The target is a bacterial Nudix hydrolase domain-containing protein: MTDDQPSKPYRKGVNAIITCKGKFLIIQKHIYQLNEWNFPGGGREDGETLQENLFRELKEELGADRNDFEMVGVSDHKVEYDYPAEMATKVNGGKYRGQSYSQVVLRFIGNKKKLVFDSKEFRAHMWVKASDLSKYLVFPGQYQNYKAVIDHLVPKSNLIK

The starting binder is a 90-residue minibinder: MSFEELKKKFEKAKEYYKDKDPEVAEILELFVKIVEALDKRSKKPGSKYKKEAYKNFVKVQKLYKKHKGTPGLADDFNELRRLLLFAFGP

This is the structural model for those sequences.
């Protein structure tokens, strides 16, 4: 018996690893538990480039524009998860096996007072030192994935101890 | 359980609580609206139904705190939270 069904693709998307004065912006969505945090970002819409995906999400989630950031780099390391089987068949019309998000490091150069965080999606946000990230990035494998990106793209001289 | 089956489950529970605990019935109606948004998103990928689902989830969170002891409600709340997490991404 031949199985000619192609494997399902991953849902593409982006995380924005945003730095400012040696600290990192993390957010907490309403759907997270109170100890769970992440970097802002979201899924890619059909036909979007990585940069279109990124800046659409930053506008929607933070009220921020492209000119508020300097692009530091795009990581070769994608953060990738397979969905549990029952979720993969149910969510998003069963189209995806999981998600695979590109990681973009940005320096925020705008005015923090003008940021407008999306209160329908986010419960909370904060700027934290690199040394505190392991306390907040508690999804399975999360901290290790983001540590690898940060160690590669963010010079230690830019970090607050 | 399919989204249609989940919706029917919550509608039935809502009718049971309607005269017994109206705030639980309100929570269950919000559960129905969340399932409807998830179902519509499944049929129309790239849809705006994310914002609708989150709005109703925030309302559930406000009401749910004092009803955690209602039989089955915590399990249903956690199931919806997981569905949203995987449908819209962490």
């Amino acid at each position: 018996m031949t199985d000619d069904q192609p494997s399902k693709p991953y849902r593409k998307g982006v995380n924005a690893i945003i730095t400012c004065k040696g600290k990192f912006l993390i957010i907490q969505k309403h759907i997270y538990q109170l100890n769970e945090w992440n970097f802002p970002g979201g899924g890619r819409e059909d036909g979007e480039t990585l940069q279109e995906n990124l800046f659409r999400e930053l506008k929607e989630e933070l009220g921020a524009d492209r000119n508020d950031f300097e692009m530091v780099g795009v990581s070769d390391h994608k953060v990738e998860y397979d969905y549990p089987a029952e979720m993969a068949t149910k969510v998003n019309g069963g189209k995806y096996r999981g998600q695979s998000y590109s990681q973009v490091v940005l320096r925020f150069i705008g005015n923090k007072k003008k940021l407008v965080f999306d209160s329908k999606e986010f419960r909370a946000h904060m700027w934290v030192k690199a040394s505190d990230l392991s306390k907040y990035l508690v999804f399975p494998g999360q901290y290790q994935n983001y540590k690898a990106v940060i160690d590669h793209l963010v010079p230690k001289s830019n970090l607050i101890k | 359980m399919s989204f249609e089956e989940l919706k029917k489950k919550f509608e039935k529970a809502k009718e049971y609580y309607k005269d017994k605990d109206p705030e639980v019935a309100e929570i269950l109606e919000l559960f129905v609206k969340i399932v409807e948004a998830l179902d519509k998103r499944s049929k129309k990928p790239g849809s705006k139904y994310k914002k609708e689902a989150y709005k109703n989830f925030v309302k559930v969170q406000k009401l749910y705190k004092k009803h955690k002891g209602t039989p089955g409600l915590a399990d249903d709340f956690n199931e919806l939270r997981r569905l949203l997490l995987f449908a819209f991404g962490p």

The site combines a target loop bearing His30, Ile31 and Tyr32 with a largely nonpolar patch of Tyr83, Pro84, Met87 and Val91, bordered by charged residues such as Arg11, Lys29, Lys90 and Glu121. The binder meets it mainly with its third and fourth helices. All structures here are computed, and every verdict on binding comes from scoring those models, with nothing measured. Mutations always refer to the binder, and each step is compared with the incumbent, the best design so far.

Step 1, R81K+F88Y, is predicted to impair binding. In helix 4, the binder's Arg81 lies against target Ile31 and hydrogen-bonds to its backbone, whereas lysine only grazes it. Position 88 stays peripheral with either ring. The lost arginine contacts are a plausible cause, though neither mutation is tested alone.

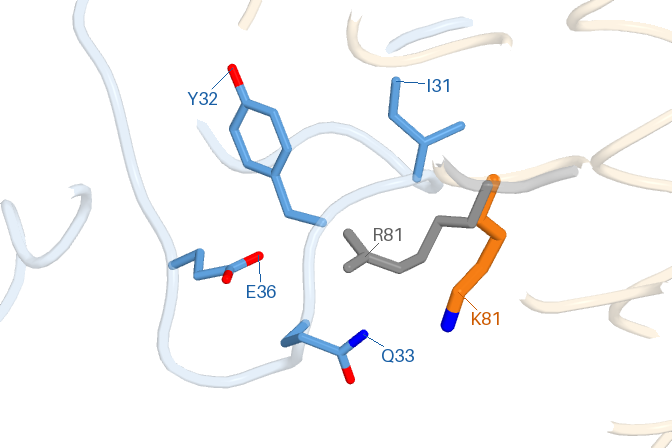
R81K near target Ile31, Tyr32, Gln33 and Glu36, with the old side chain gray, the new one orange and target residues blue. Throughout, dashed lines are the polar contacts of just the one model drawn; the text counts only contacts that most of the models share.

Step 2, F86Y+A87S, leaves predicted binding about the same. Tyrosine keeps the helix 4 ring against target Tyr83, Pro84, Met87 and Val91 and adds Tyr81. Serine still touches target Val91 but lacks alanine's backbone bond to Asn92. Gains and losses may cancel.

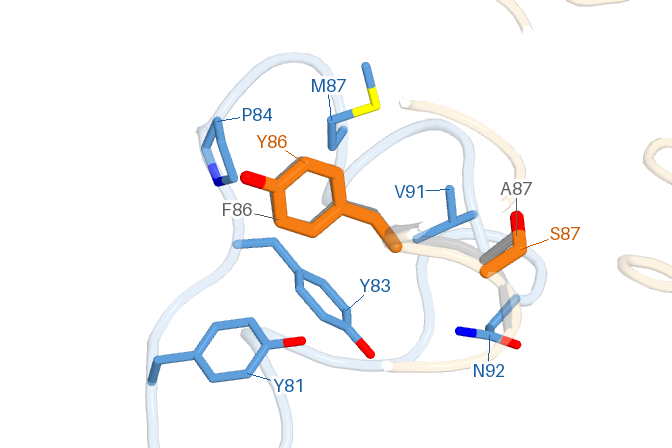
F86Y and A87S with target Tyr81, Tyr83, Pro84, Met87, Val91 and Asn92.

In step 3, V58L+R81T+F86R is predicted to impair binding severely. The complex cannot be modelled reliably, so the new contacts are unknown. The incumbent has Val58 of helix 3 on target His30, Arg81 on target Ile31 and Phe86 on the nonpolar patch, where a charge would probably be costly.

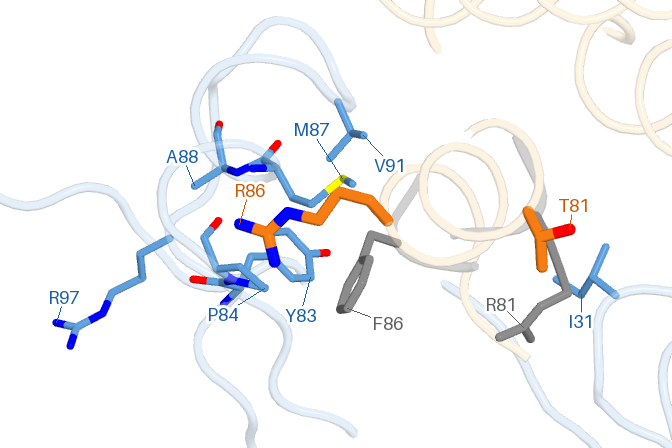
F86R and R81T laid onto the earlier design's pose, near target Ile31, Tyr83, Pro84, Met87 and Val91.

Step 4 brings Q61M+A87I+F88I, and predicted binding weakens. Methionine rests on target His30 but cannot make glutamine's hydrogen bond to its backbone. The binder's Ile87 keeps target Val91 while losing the backbone bonds to Arg11 and Asn92, perhaps because a branched side chain displaces the helix end. Its neighbor Ile88 makes only glancing contact.

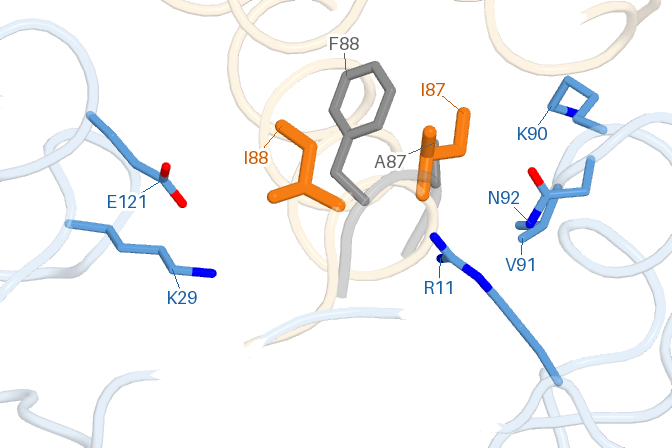
A87I and F88I with target Arg11, Lys29, Lys90, Val91, Asn92 and Glu121.

L83F+L85R+F86L, step 5, is also predicted to impair binding. The binder's Phe83 keeps leucine's partners, target Met87 and Lys90. Arginine at 85 trades target Tyr32 for Phe139, and leucine at 86 no longer covers target Pro84. A smaller side chain at 86 and a charge at 85 could each suit these nonpolar surfaces less well.

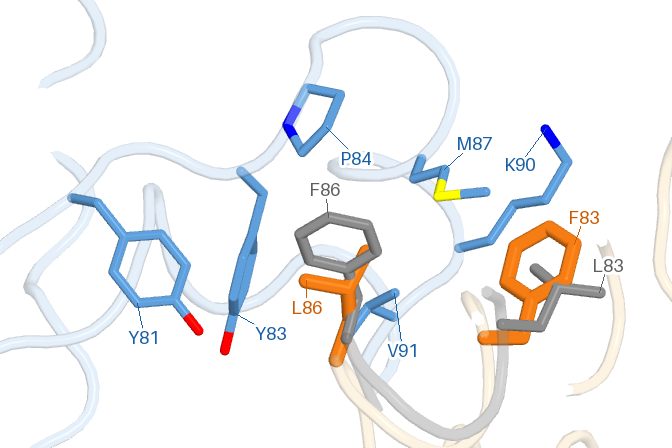
F86L and L83F with target Tyr81, Tyr83, Pro84, Met87, Lys90 and Val91.

With M1F+R81M+L85E in step 6, predicted binding falls sharply. The binder's first residue gains a backbone bond to target Lys90, but Met81 has no polar group to bond to target Ile31. Its Glu85 merely brushes Ile31 and leaves the target's Tyr32. Loosening the hold on this loop probably outweighs the gain.

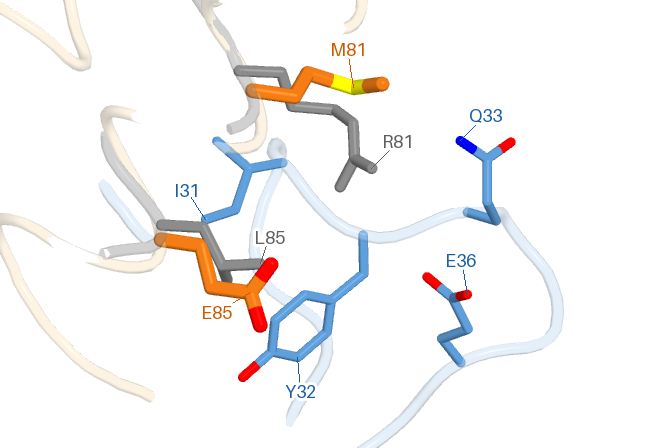
R81M and L85E beside target Ile31, Tyr32, Gln33 and Glu36.

Step 7, L84I+F86R+F88Y, is predicted to impair binding greatly, and no dependable pose emerges. The incumbent's Leu84 rests on target Ile31, while its Phe88 is marginal. Arginine on the nonpolar patch is shared with step 3, making it a suspect without isolating it.

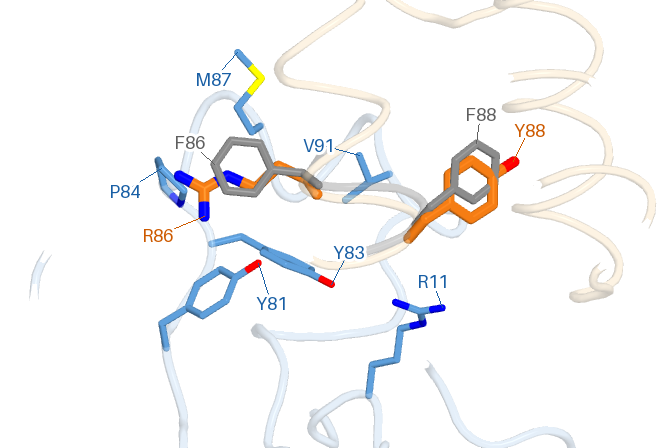
F86R and F88Y with target Arg11, Tyr81, Tyr83, Pro84, Met87 and Val91.

For step 8, R41N+R81G+F86M, the prediction is again a large loss, with the binder's placement uncertain. The mutations remove helix 2's Arg41, which bonds to target Asn92, along with the side chain at 81 and the ring at 86. Glycine may also destabilize helix 4.

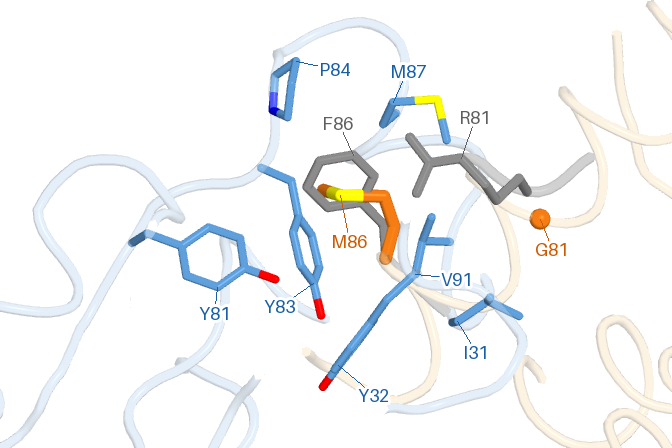
F86M and R81G with target Ile31, Tyr32, Tyr81, Tyr83, Pro84, Met87 and Val91.

F57Y+F88H makes little predicted difference in step 9. In helix 3, Tyr57 lies on target His30 and Ile31 just as phenylalanine does, suggesting room for a hydroxyl. Histidine at 88 stays at the fringe, near target Arg11, Lys29 and Tyr101.

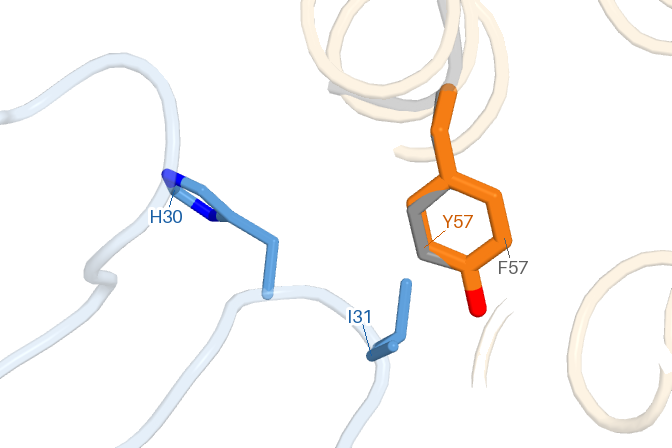
F57Y against target His30 and Ile31.

Step 10, Y54S+L83I, likewise leaves predicted binding essentially unchanged. Serine gives up the helix 3 tyrosine's packing on target Ile31 and Glu121, while isoleucine preserves contact with target Met87 and Lys90. The ring at 54 seems dispensable, although a new contact between binder Leu85 and target Phe139 may compensate.

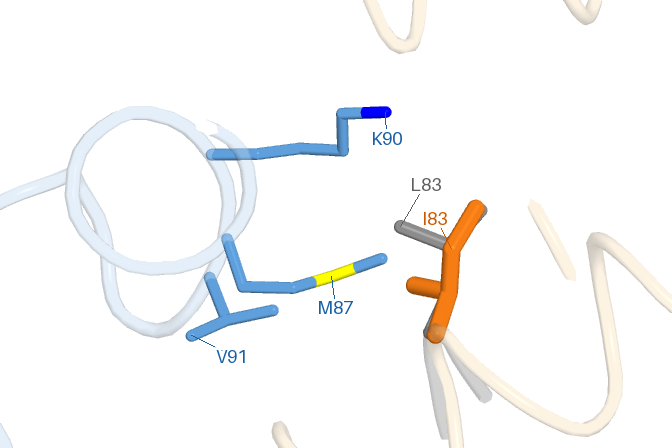
L83I with target Met87, Lys90 and Val91.

In step 11, M1Y+R41Y+G89N is predicted to be roughly neutral. Tyrosine at 41 replaces a like-charge encounter with target Arg11 by a hydrogen bond, and Asn89 in the binder's tail bonds to target Arg11 and Tyr101. Position 1 remains marginal. Binder contacts with target Asn92 and Phe3's packing on target Lys90 disappear, possibly offsetting the additions.

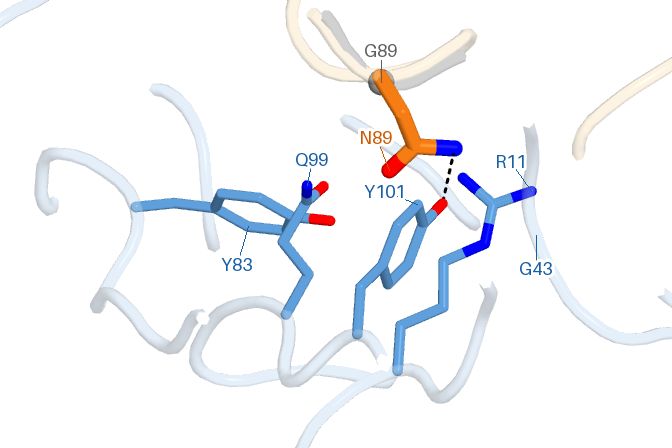
G89N with target Arg11, Gly43, Tyr83, Gln99 and Tyr101.

Step 12, F3A+Y54R+F88Y, is predicted to impair binding. Alanine removes helix 1's contact with target Lys90, and the binder's Tyr88 remains peripheral. Its Arg54 forms salt bridges with target Asp118 and Glu121, but its Lys50 loses Glu121, so the new pairing may partly just replace an old one.

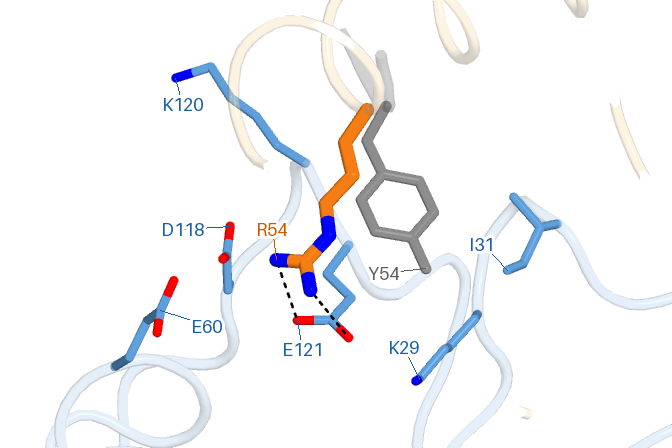
Y54R with target Lys29, Ile31, Glu60, Asp118, Lys120 and Glu121.

A steep predicted loss follows V58Q+L85K+G89Q in step 13. The binder's Gln58 bonds to the backbone of target Ser119, and its Gln89 bonds to target Lys29. Lysine at 85, however, reaches target Phe139 while abandoning Ile31 and Tyr32. Extra hydrogen bonds apparently cannot make up for the lost packing.

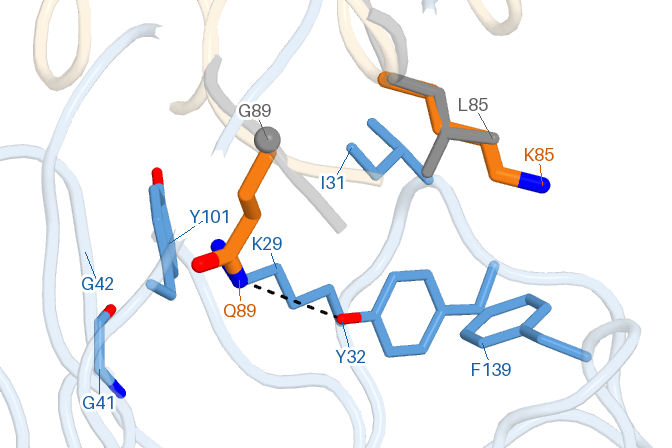
G89Q and L85K with target Lys29, Ile31, Tyr32, Tyr101 and Phe139.

Step 14, Q61V+L85F, is predicted to improve binding. Valine drops glutamine's bond to target His30 and has no persistent partner. Phenylalanine keeps target Ile31 and Tyr32 and adds Phe139, spanning surfaces that the charged replacements cover only in part. The ring is the likelier contributor, but the mutations are not separated, and both enter the incumbent.

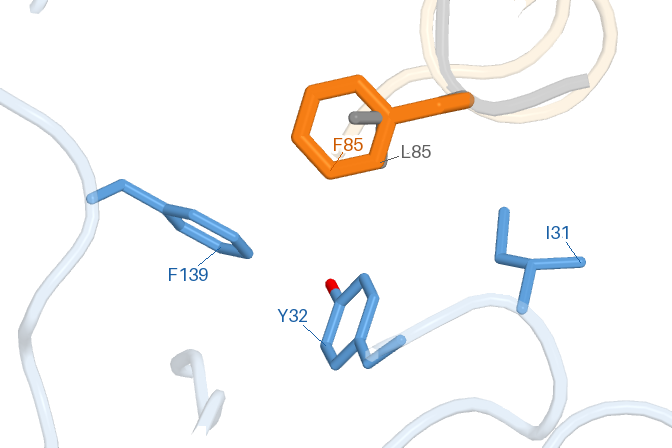
L85F against target Ile31, Tyr32 and Phe139.

N78E+R82L+F86Y, step 15, is predicted to improve binding further, and the whole helix 4 set is kept. The binder's Glu78 only skims target Gln33. Its Leu82 forfeits arginine's salt bridge to target Glu86 and most of the contact with Met87, while tyrosine at 86 keeps phenylalanine's partners. These contacts do not explain the gain.

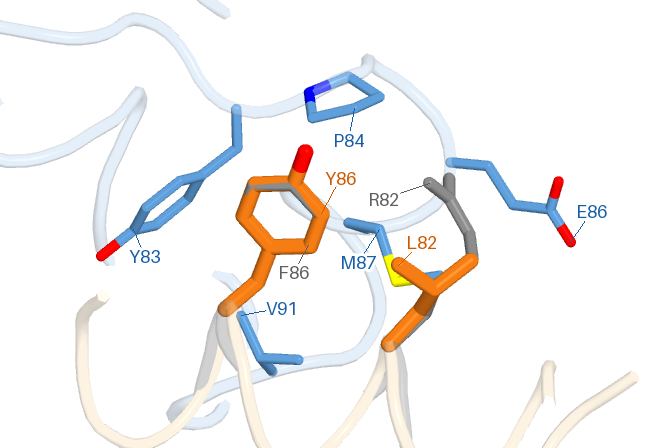
F86Y and R82L with target Tyr83, Pro84, Glu86, Met87 and Val91.

Step 16, R81K+L83K+L84F, is predicted to impair binding drastically, leaving no trustworthy pose. In the incumbent, Arg81 and Leu84 both hold target Ile31, and Leu83 lies on target Met87 and Lys90. Lysine at 83 could repel Lys90 and a ring at 84 could crowd Ile31, but neither can be confirmed.

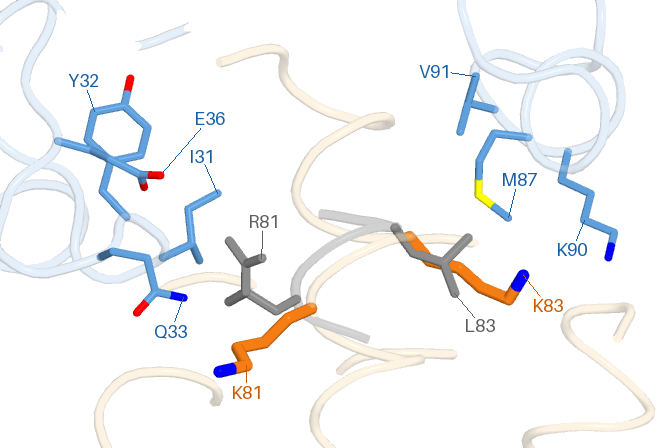
L83K and R81K near target Ile31, Tyr32, Gln33, Met87, Lys90 and Val91.

In step 17, R41F+Y54H+Y86W is predicted to improve binding. Phenylalanine lies against target Arg11, removing a likely repulsion at the cost of the bond to Asn92. Histidine retains target Glu121 but releases Ile31 and Lys120. Tryptophan covers target Tyr83, Pro84 and Met87, gives up Val91 and gains a backbone bond to Gln99. Elsewhere, binder Ser47 bonds to target Glu60. The credit cannot be divided, and all three mutations are carried forward.

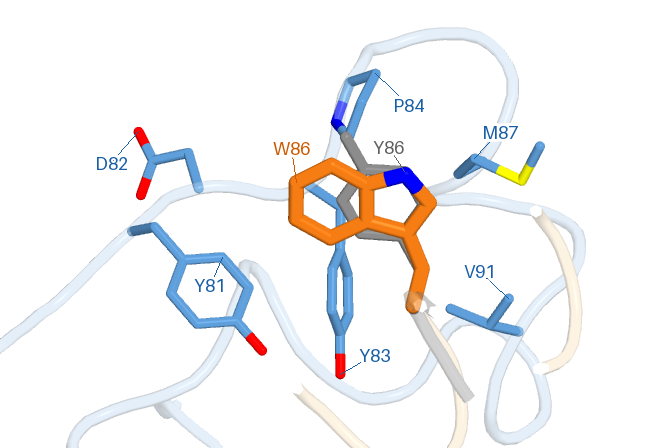
Y86W with target Tyr81, Asp82, Tyr83, Pro84, Met87 and Val91.

This last incumbent is the best design overall, with a confidently modelled interface and predicted binding far better than at the start. It carries R41F+Y54H+Q61V+N78E+R82L+L85F+F86W: MSFEELKKKFEKAKEYYKDKDPEVAEILELFVKIVEALDKFSKKPGSKYKKEAHKNFVKVVKLYKKHKGTPGLADDFEELRLLLFWAFGP

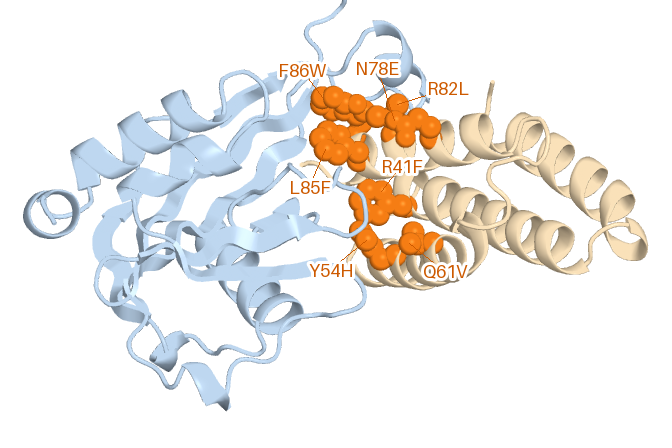
The whole final complex, with the target pale blue, the binder pale orange and side chains that differ from the start as orange spheres.

The predictions favor a binder whose fourth helix holds both the target's Ile31 loop and its nonpolar patch. On the binder, they favor arginine at 81 to bond to the loop's backbone, phenylalanine at 85 against target Tyr32 and Phe139, and an aromatic ring at 86 over target Tyr83, Pro84 and Met87. Nonpolar side chains at 83 and 84, a small residue at 87, and a ring at 57 with valine at 58 against target His30 support this core. An uncharged ring at 41 appears to suit target Arg11, while position 54 is more forgiving.

Although mutations are only tested in combination, the predictions argue against replacing binder Arg81, placing a charge at 83 or 85, or losing the ring at 86. Added hydrogen bonds and salt bridges at the rim bring no predicted benefit when packing is lost alongside them.